Side-chain swaps in a minibinder against a Bacteroides leucine-rich repeat protein

The target was a leucine-rich repeat domain-containing protein from Bacteroides.

Target sequence: MSETAFEGCANLDEFVVIDNKGAYSTQDGILYNRSKTKVVRCPLNKRGIINLPASIGTIGDYAFSSCTGITSIYITETGTIGSCAFSNCTNLESIHIADRWNTVTFIMDYAFENCVKLSSITIPACSKVWGEAFVGCIGMKEIHLKWGYLNSSDLGFLYRLNKDCKIFIPRGHLGTYMKYWTDIDRLVEE

Starting minibinder: RFFFRDDDLSDAEREAAIARLRRLLRSPEVRELLRRGSGIVFRVGSTVLVIARTRDGNYYVARLD

Predicted structure:
Amino acid sequence: MSETAFEGCANLDEFVVIDNKGAYSTQDGILYNRSKTKVVRCPLNKRGIINLPASIGTIGDYAFSSCTGITSIYITETGTIGSCAFSNCTNLESIHIADRWNTVTFIMDYAFENCVKLSSITIPACSKVWGEAFVGCIGMKEIHLKWGYLNSSDLGFLYRLNKDCKIFIPRGHLGTYMKYWTDIDRLVEE
Amino acid sequence: RFFFRDDDLSDAEREAAIARLRRLLRSPEVRELLRRGSGIVFRVGSTVLVIARTRDGNYYVARLD
Repeated sequence: MSETAFEGCANLDEFVVIDNKGAYSTQDGILYNRSKTKVVRCPLNKRGIINLPASIGTIGDYAFSSCTGITSIYITETGTIGSCAFSNCTNLESIHIADRWNTVTFIMDYAFENCVKLSSITIPACSKVWGEAFVGCIGMKEIHLKWGYLNSSDLGFLYRLNKDCKIFIPRGHLGTYMKYWTDIDRLVEE
Repeated sequence: RFFFRDDDLSDAEREAAIARLRRLLRSPEVRELLRRGSGIVFRVGSTVLVIARTRDGNYYVARLD
């Protein structure tokens, strides 16, 4: 999908498939690949709470970009949240990302760019977050990490957040985080 | 008017897409879907495209694959 495919179509309410030999599918107006393993594009005018099919493994690049009417989304099986996937979702207040047991969840650059109302997010236990993933999340107050093991590059995205954003970490792991994070007043064990 | 992204389609592909779109737009049902804000996914040969109506009454066309 082109990264700017629908910027001029602010009143786009749904996708309808006429003839594509089953290459794409729709559910609740949202465009998926055939097997509903990938969110291709949410229409710009979609509003409210979004519940994705349990089969989704990928939120495509730009999939929810500029969907200013969505307020909450529940993601149960995602391995990848693509670049700019929720960019400019300016009314997104809540996102739930379920833990995945046997695979890494990737949160790519600009995935939550300018999600200005997103005040808290819990990062899945087995995940990697790109450094620009939360650029413009000016209202972020809490980041909840579940990582018991990490290296020096894993915390890079936190430098893009406001200094008053608290970083919640697993109980008993303060020493692990202090190896790589110097602003210890922001660390909160839970 | 149909607005395409540069480099999405070759000149031949674009011409085929426009021909297909003109035929689709003969349908009152298709025009009504577009007027109401539906993005319509359709195929031209092996290429899958989407068309949506812009705010000023033109059409934006993008390649999905």

All structures and binding outcomes described here were computed, and none was measured.

The first step was R5G/V41F/L64F. Binder R5 had hydrogen-bonded to target T4, while V41, in the first strand, paired its backbone with target V16 and I18 and rested against V17 and L31. Binder L64, in the terminal loop, had met target M1, Y24 and L31. Following these swaps, the predicted complex was far less stable, and no reliable binding mode emerged. Two aromatic rings may have crowded the area around target L31, although the lost arginine could also have mattered.

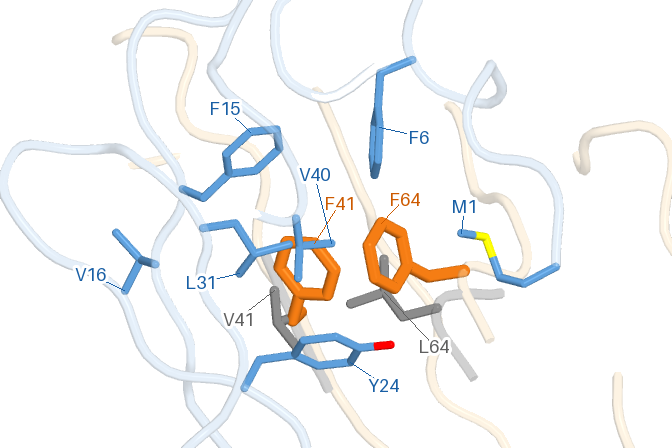
Binder V41F and L64F near target F15, Y24 and L31, with old side chains in gray, new ones in orange and target residues in blue. The close-ups each come from a single predicted structure, whose polar contacts are dashed; a bond that most other predictions lack is treated as absent in the text.

The next swap, A52V, enlarged a second-strand residue that lay against target C9. Predicted affinity showed no real departure from the working design. The valine reached target F6 and L12 as well as C9, so there appeared to be room for it, but the extra hydrophobic contact brought no evident benefit. A52 was retained.

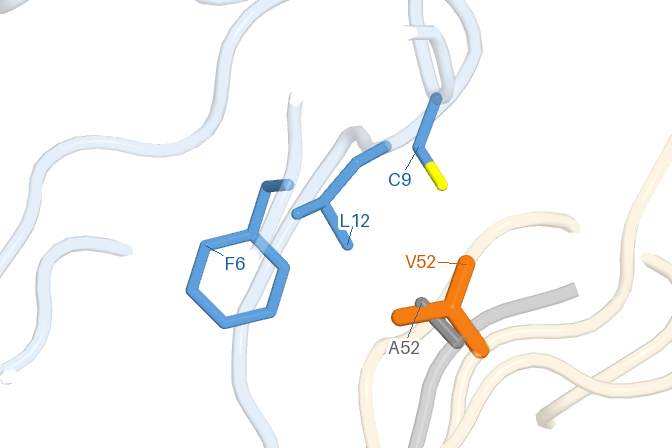
Binder A52V with target F6, C9 and L12.

I40V shortened a first-strand side chain that leaned on target I18. Essentially no effect on affinity was expected. The valine still met I18, and binder L24 and F42 now did too, while A52 lost touch with target C9. The neighbors may have compensated for the missing methyl group. The swap was not adopted.

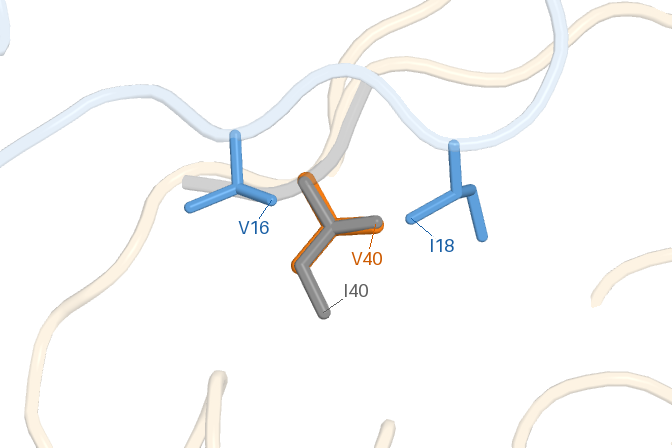
Binder I40V with target V16 and I18.

S38H/I40W altered two first-strand residues: the serine that hydrogen-bonded to target E14 and the isoleucine beside target I18. The modelled complex was much less stable, and the binder could not be placed with confidence. Bulky rings might have disturbed the backbone pairing between this strand and the target, but neither swap was tested alone. Both were discarded.

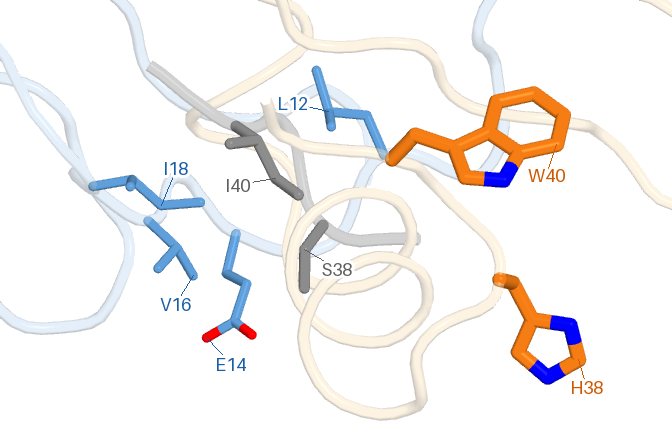
Binder S38H and I40W, laid onto the working design's pose, with target E14, V16 and I18.

In S38N/V50M/R53M, S38 again was the residue bonded to target E14. On the binder's second strand, V50 had nestled against target F6 and F15, and R53 had only grazed C9. Predicted affinity declined steeply from the working design, with no trustworthy pose to inspect. A long methionine may have fitted poorly where a compact valine met the phenylalanines, though the other swaps could equally have been responsible.

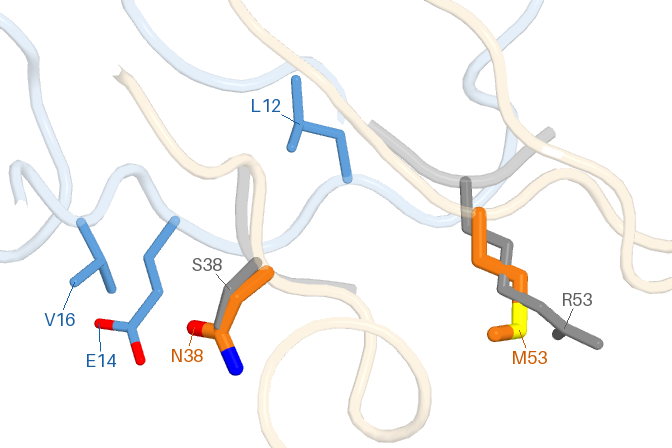
Binder S38N and R53M with target L12, E14 and V16.

G39H/V48N/Y60I changed one residue in each binder strand. G39 had paired its backbone with target E14 and V16, and V48 had touched N20 and Y24. Y60 had covered target A5 and C9 and hydrogen-bonded to the A5 backbone. The expected effect on affinity was strongly detrimental, and the model settled on no convincing arrangement. One plausible cause was the introduction of a ring where glycine had allowed the chains to approach closely. The starting sequence remained the working design.

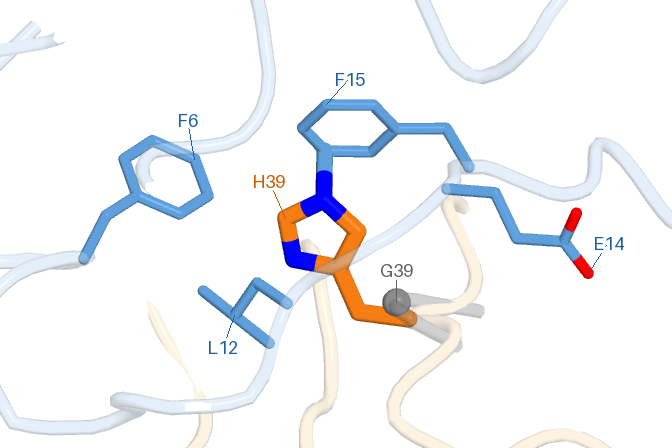
Binder G39H with target F6, L12, E14 and F15.

Y60K/A62I lay in the binder's third strand, where Y60 met target A5 and C9 and A62 made only marginal contact with A5. Following this pair, the predicted complex was more stable, and the variant became the working design. K60 hydrogen-bonded to the backbone of target T4, A5 and E7 while still touching C9, and I62 settled against A5 and F6. Binder V50 lost its contact with F6, and L64 its contact with M1. The lysine's amine probably suited the loop's backbone carbonyls, and the isoleucine probably filled space that alanine had left open, but their shares could not be separated.

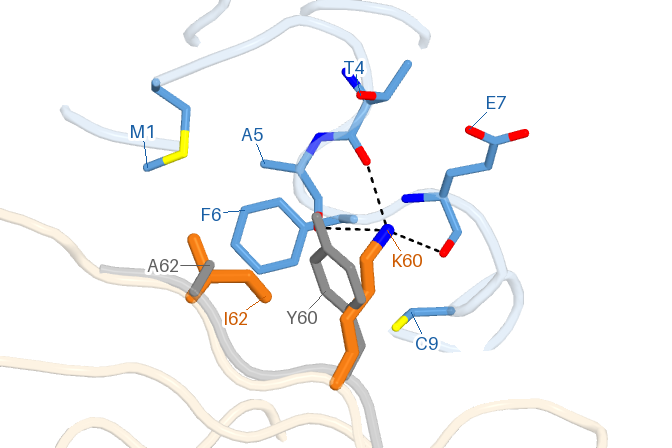
Binder Y60K and A62I with target T4, A5, F6, E7 and C9.

D65L replaced the binder's last residue, which had just brushed target Y24. Predicted affinity fell below that of the working design. The leucine made only glancing contact with target A23 and Y24, while binder R5 regained its hydrogen bond to T4 and V50 returned to F6. These contacts did not explain the decline, although a largely exposed chain end may have suited a charged group better. D65 was kept.

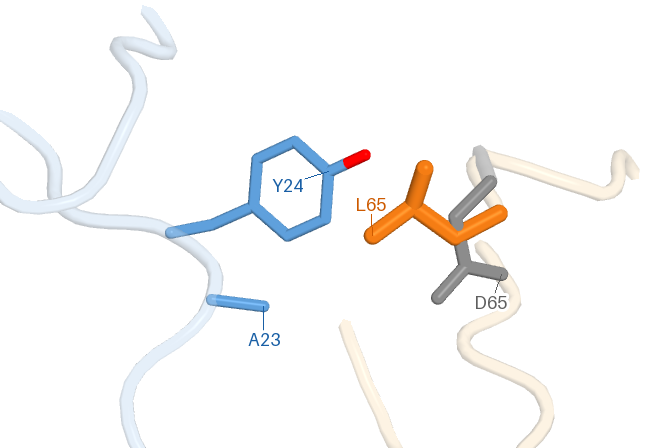
Binder D65L with target A23 and Y24.

R36K/I62A changed a second-helix residue at the fringe of target N11 and D13, together with the isoleucine seated on A5 and F6. The computed effect on affinity was detrimental, and neither swap was kept. K36 stayed as peripheral as the arginine. A62 still touched target F6 but no longer sat against A5, and binder K60 lost its bonds to the T4 and A5 backbone. New contacts from binder V50 and A52 to F6, and from R5 to S2, evidently did not compensate. This suggested that I62 helped hold the target loop against K60, although an effect of R36K was not excluded.

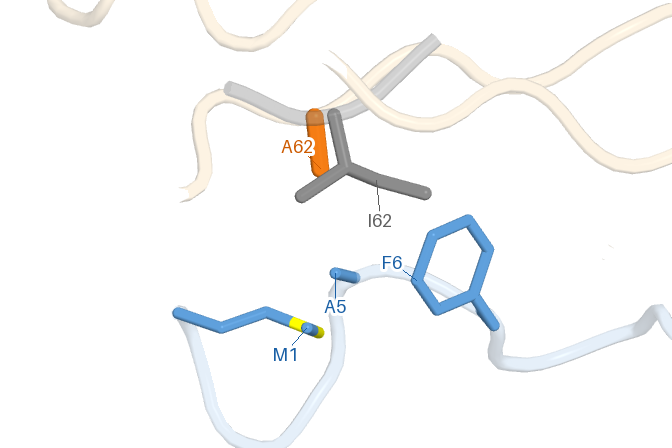
Binder I62A with target M1, A5 and F6.

I40V was then tried in the Y60K/A62I background, again trimming the side chain next to target I18. The modelled complex was about equally stable. V40 maintained that contact, and the only loss was between binder R43 and target K21. Either branched aliphatic residue seemed sufficient here, and I40 stayed in place.

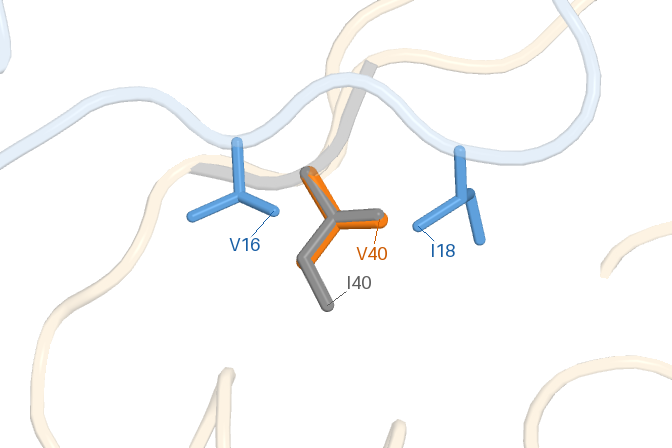
Binder I40V with target V16 and I18.

K60L/D65F exchanged the lysine bonded to the backbone of target T4, A5 and E7, and the terminal aspartate near Y24. Predicted affinity dropped far below that of the working design. L60 retained only the contact with target C9, and F65 lay against Y24. Binder R5 moved onto the loop, bonding to the T4 and E7 backbone and touching A5. However, binder A52 parted from target C9, R55 lost a backbone bond to G8, and L64 left L31. Leucine's inability to donate side-chain hydrogen bonds was a likely cause, but a hydrophobic residue at position 65 had already been unfavorable alone. The pair was dropped.

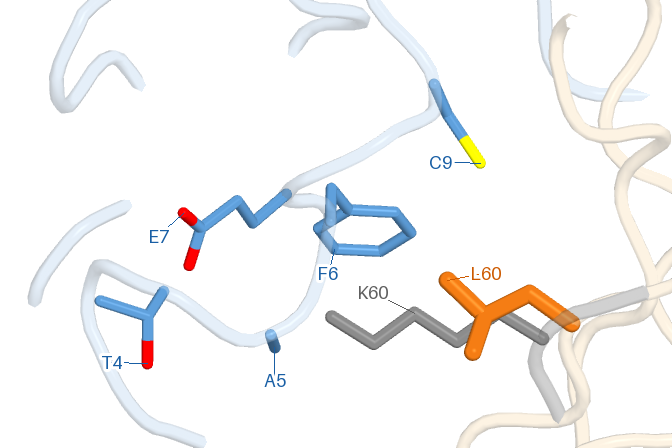
Binder K60L with target T4, A5, F6, E7 and C9.

V48T placed a hydroxyl on the second-strand residue that touched target N20 and Y24. The expected effect on affinity was beneficial, and the swap joined the working design. T48 stayed against Y24 but no longer against N20, and binder D65 closed in on Y24. Binder R20 lost its salt bridge to target D19, and R43 its contact with K21. The contacts alone did not account for the gain. Threonine may have preserved valine's branched, strand-favoring shape while better matching a partly polar edge of the interface.

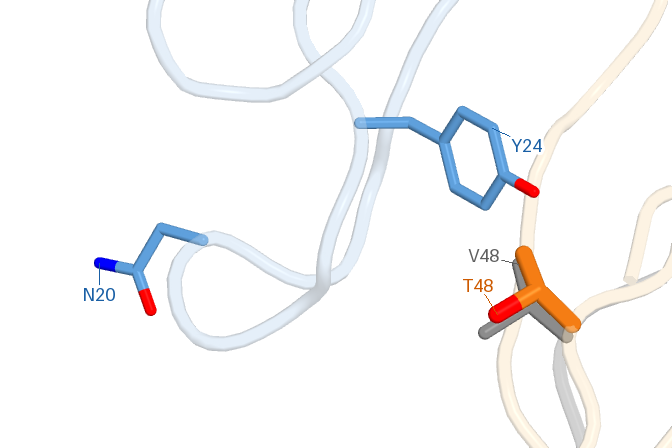
Binder V48T with target N20 and Y24.

L24I altered a residue in the binder's first helix that rested on target I18. Following the swap, the predicted complex was about as stable as before. The isoleucine made the same contact, suggesting that this spot was indifferent to where the side chain branched. L24 was retained.

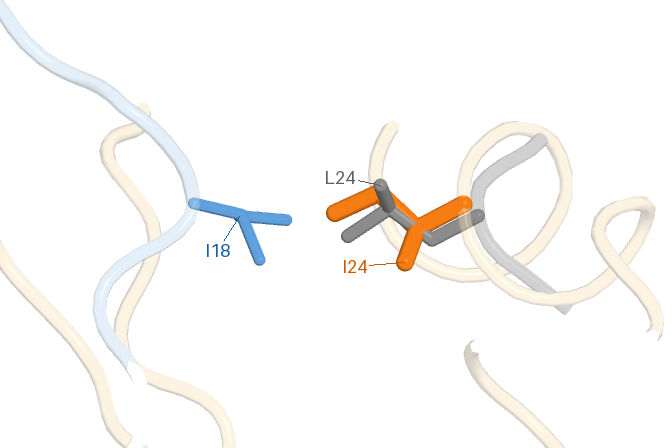
Binder L24I with target I18.

R36A/L64H replaced an arginine that skirted target D13 and the leucine lodged against target Y24 and L31. Predicted affinity showed a large decline from the working design, and no dependable pose was obtained. A polar imidazole was probably a poor match for that hydrophobic patch, though losing a positive charge near D13 may have contributed. Neither swap was carried forward.

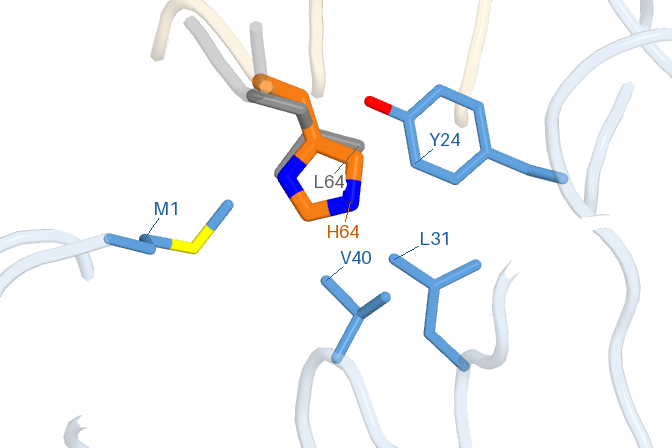
Binder L64H with target M1, Y24 and L31.

V41S/L64G reduced two hydrophobic binder side chains. V41 had contacted target F15, V16, V17 and L31 from the paired strand, and L64 had covered Y24 and L31. The computed effect on affinity was severely detrimental, leaving the binder's position uncertain, and the pair was set aside. The swaps probably uncovered the patch around L31. Together with the earlier phenylalanine variant, this suggested a need for medium-sized aliphatic residues, although neither position was varied alone.

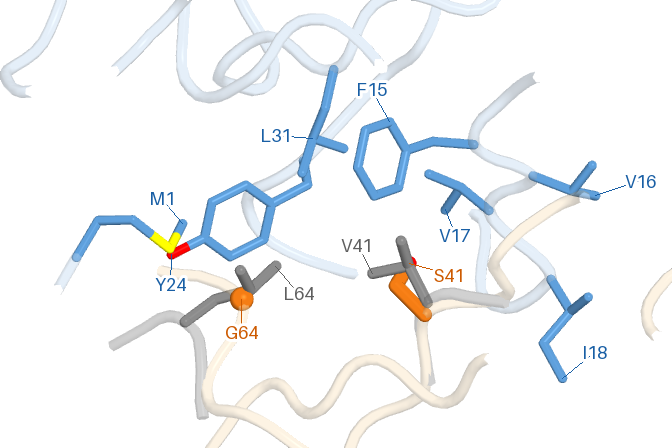
Binder V41S and L64G, laid onto the working design's pose, with target F15, V17, Y24 and L31.

S38K/T54L/N58S touched all three binder strands. S38 had hydrogen-bonded to target E14, T54 had lain against G8, and N58 had no consistent target contact. Following these swaps, the modelled complex was more stable, and all were adopted. K38 formed salt bridges with target D13 and E14. L54 only skimmed G8 and C9, S58 remained clear of the target, and binder R55 lost its backbone bond to G8. Charge pairing by K38 was the most plausible source of the gain, but it was not isolated.

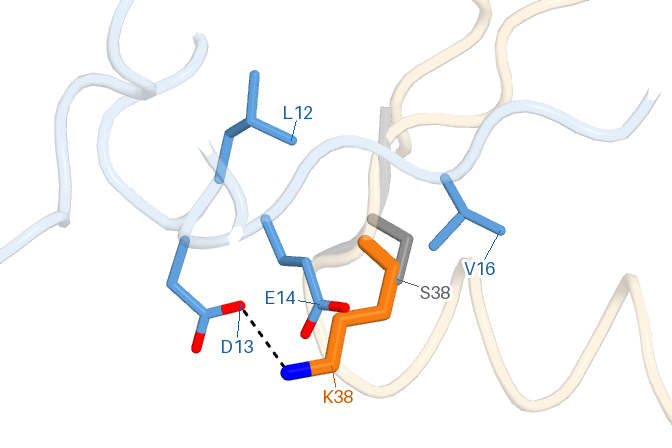
Binder S38K with target L12, D13, E14 and V16.

The best design overall carried S38K/V48T/T54L/N58S/Y60K/A62I. It was predicted to bind far better than the starting sequence, with a confidently modelled interface.

Final minibinder: RFFFRDDDLSDAEREAAIARLRRLLRSPEVRELLRRGKGIVFRVGSTTLVIARLRDGSYKVIRLD

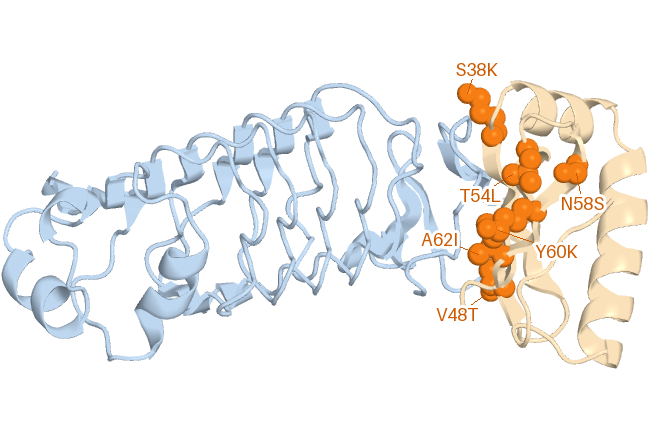
The whole final complex, with the target in pale blue, the binder in pale orange and side chains that differ from the start as orange spheres.

Overall, the predictions favored a binder that paired its backbone with target D13 to I18 through G37, G39 and V41. They favored aliphatic side chains around this pairing: binder V41 on target F15 to V17, V50 on F15, I62 on A5 and F6, and L64 on Y24 and L31. Leucine or isoleucine at binder position 24, and isoleucine or valine at 40, served equally against target I18. At the margins, the best design placed K38 by target D13 and E14, R43 by D19, K60 by the backbone of T4, A5 and E7, and T48 by Y24.

The predictions argued against a hydrophobic replacement for binder D65. They also disfavored variants with rings at binder positions 38 to 41 or 64, small residues at 41, 62 or 64, methionine at 50, or aliphatic residues at 60, although these warnings rested on swaps made in combination.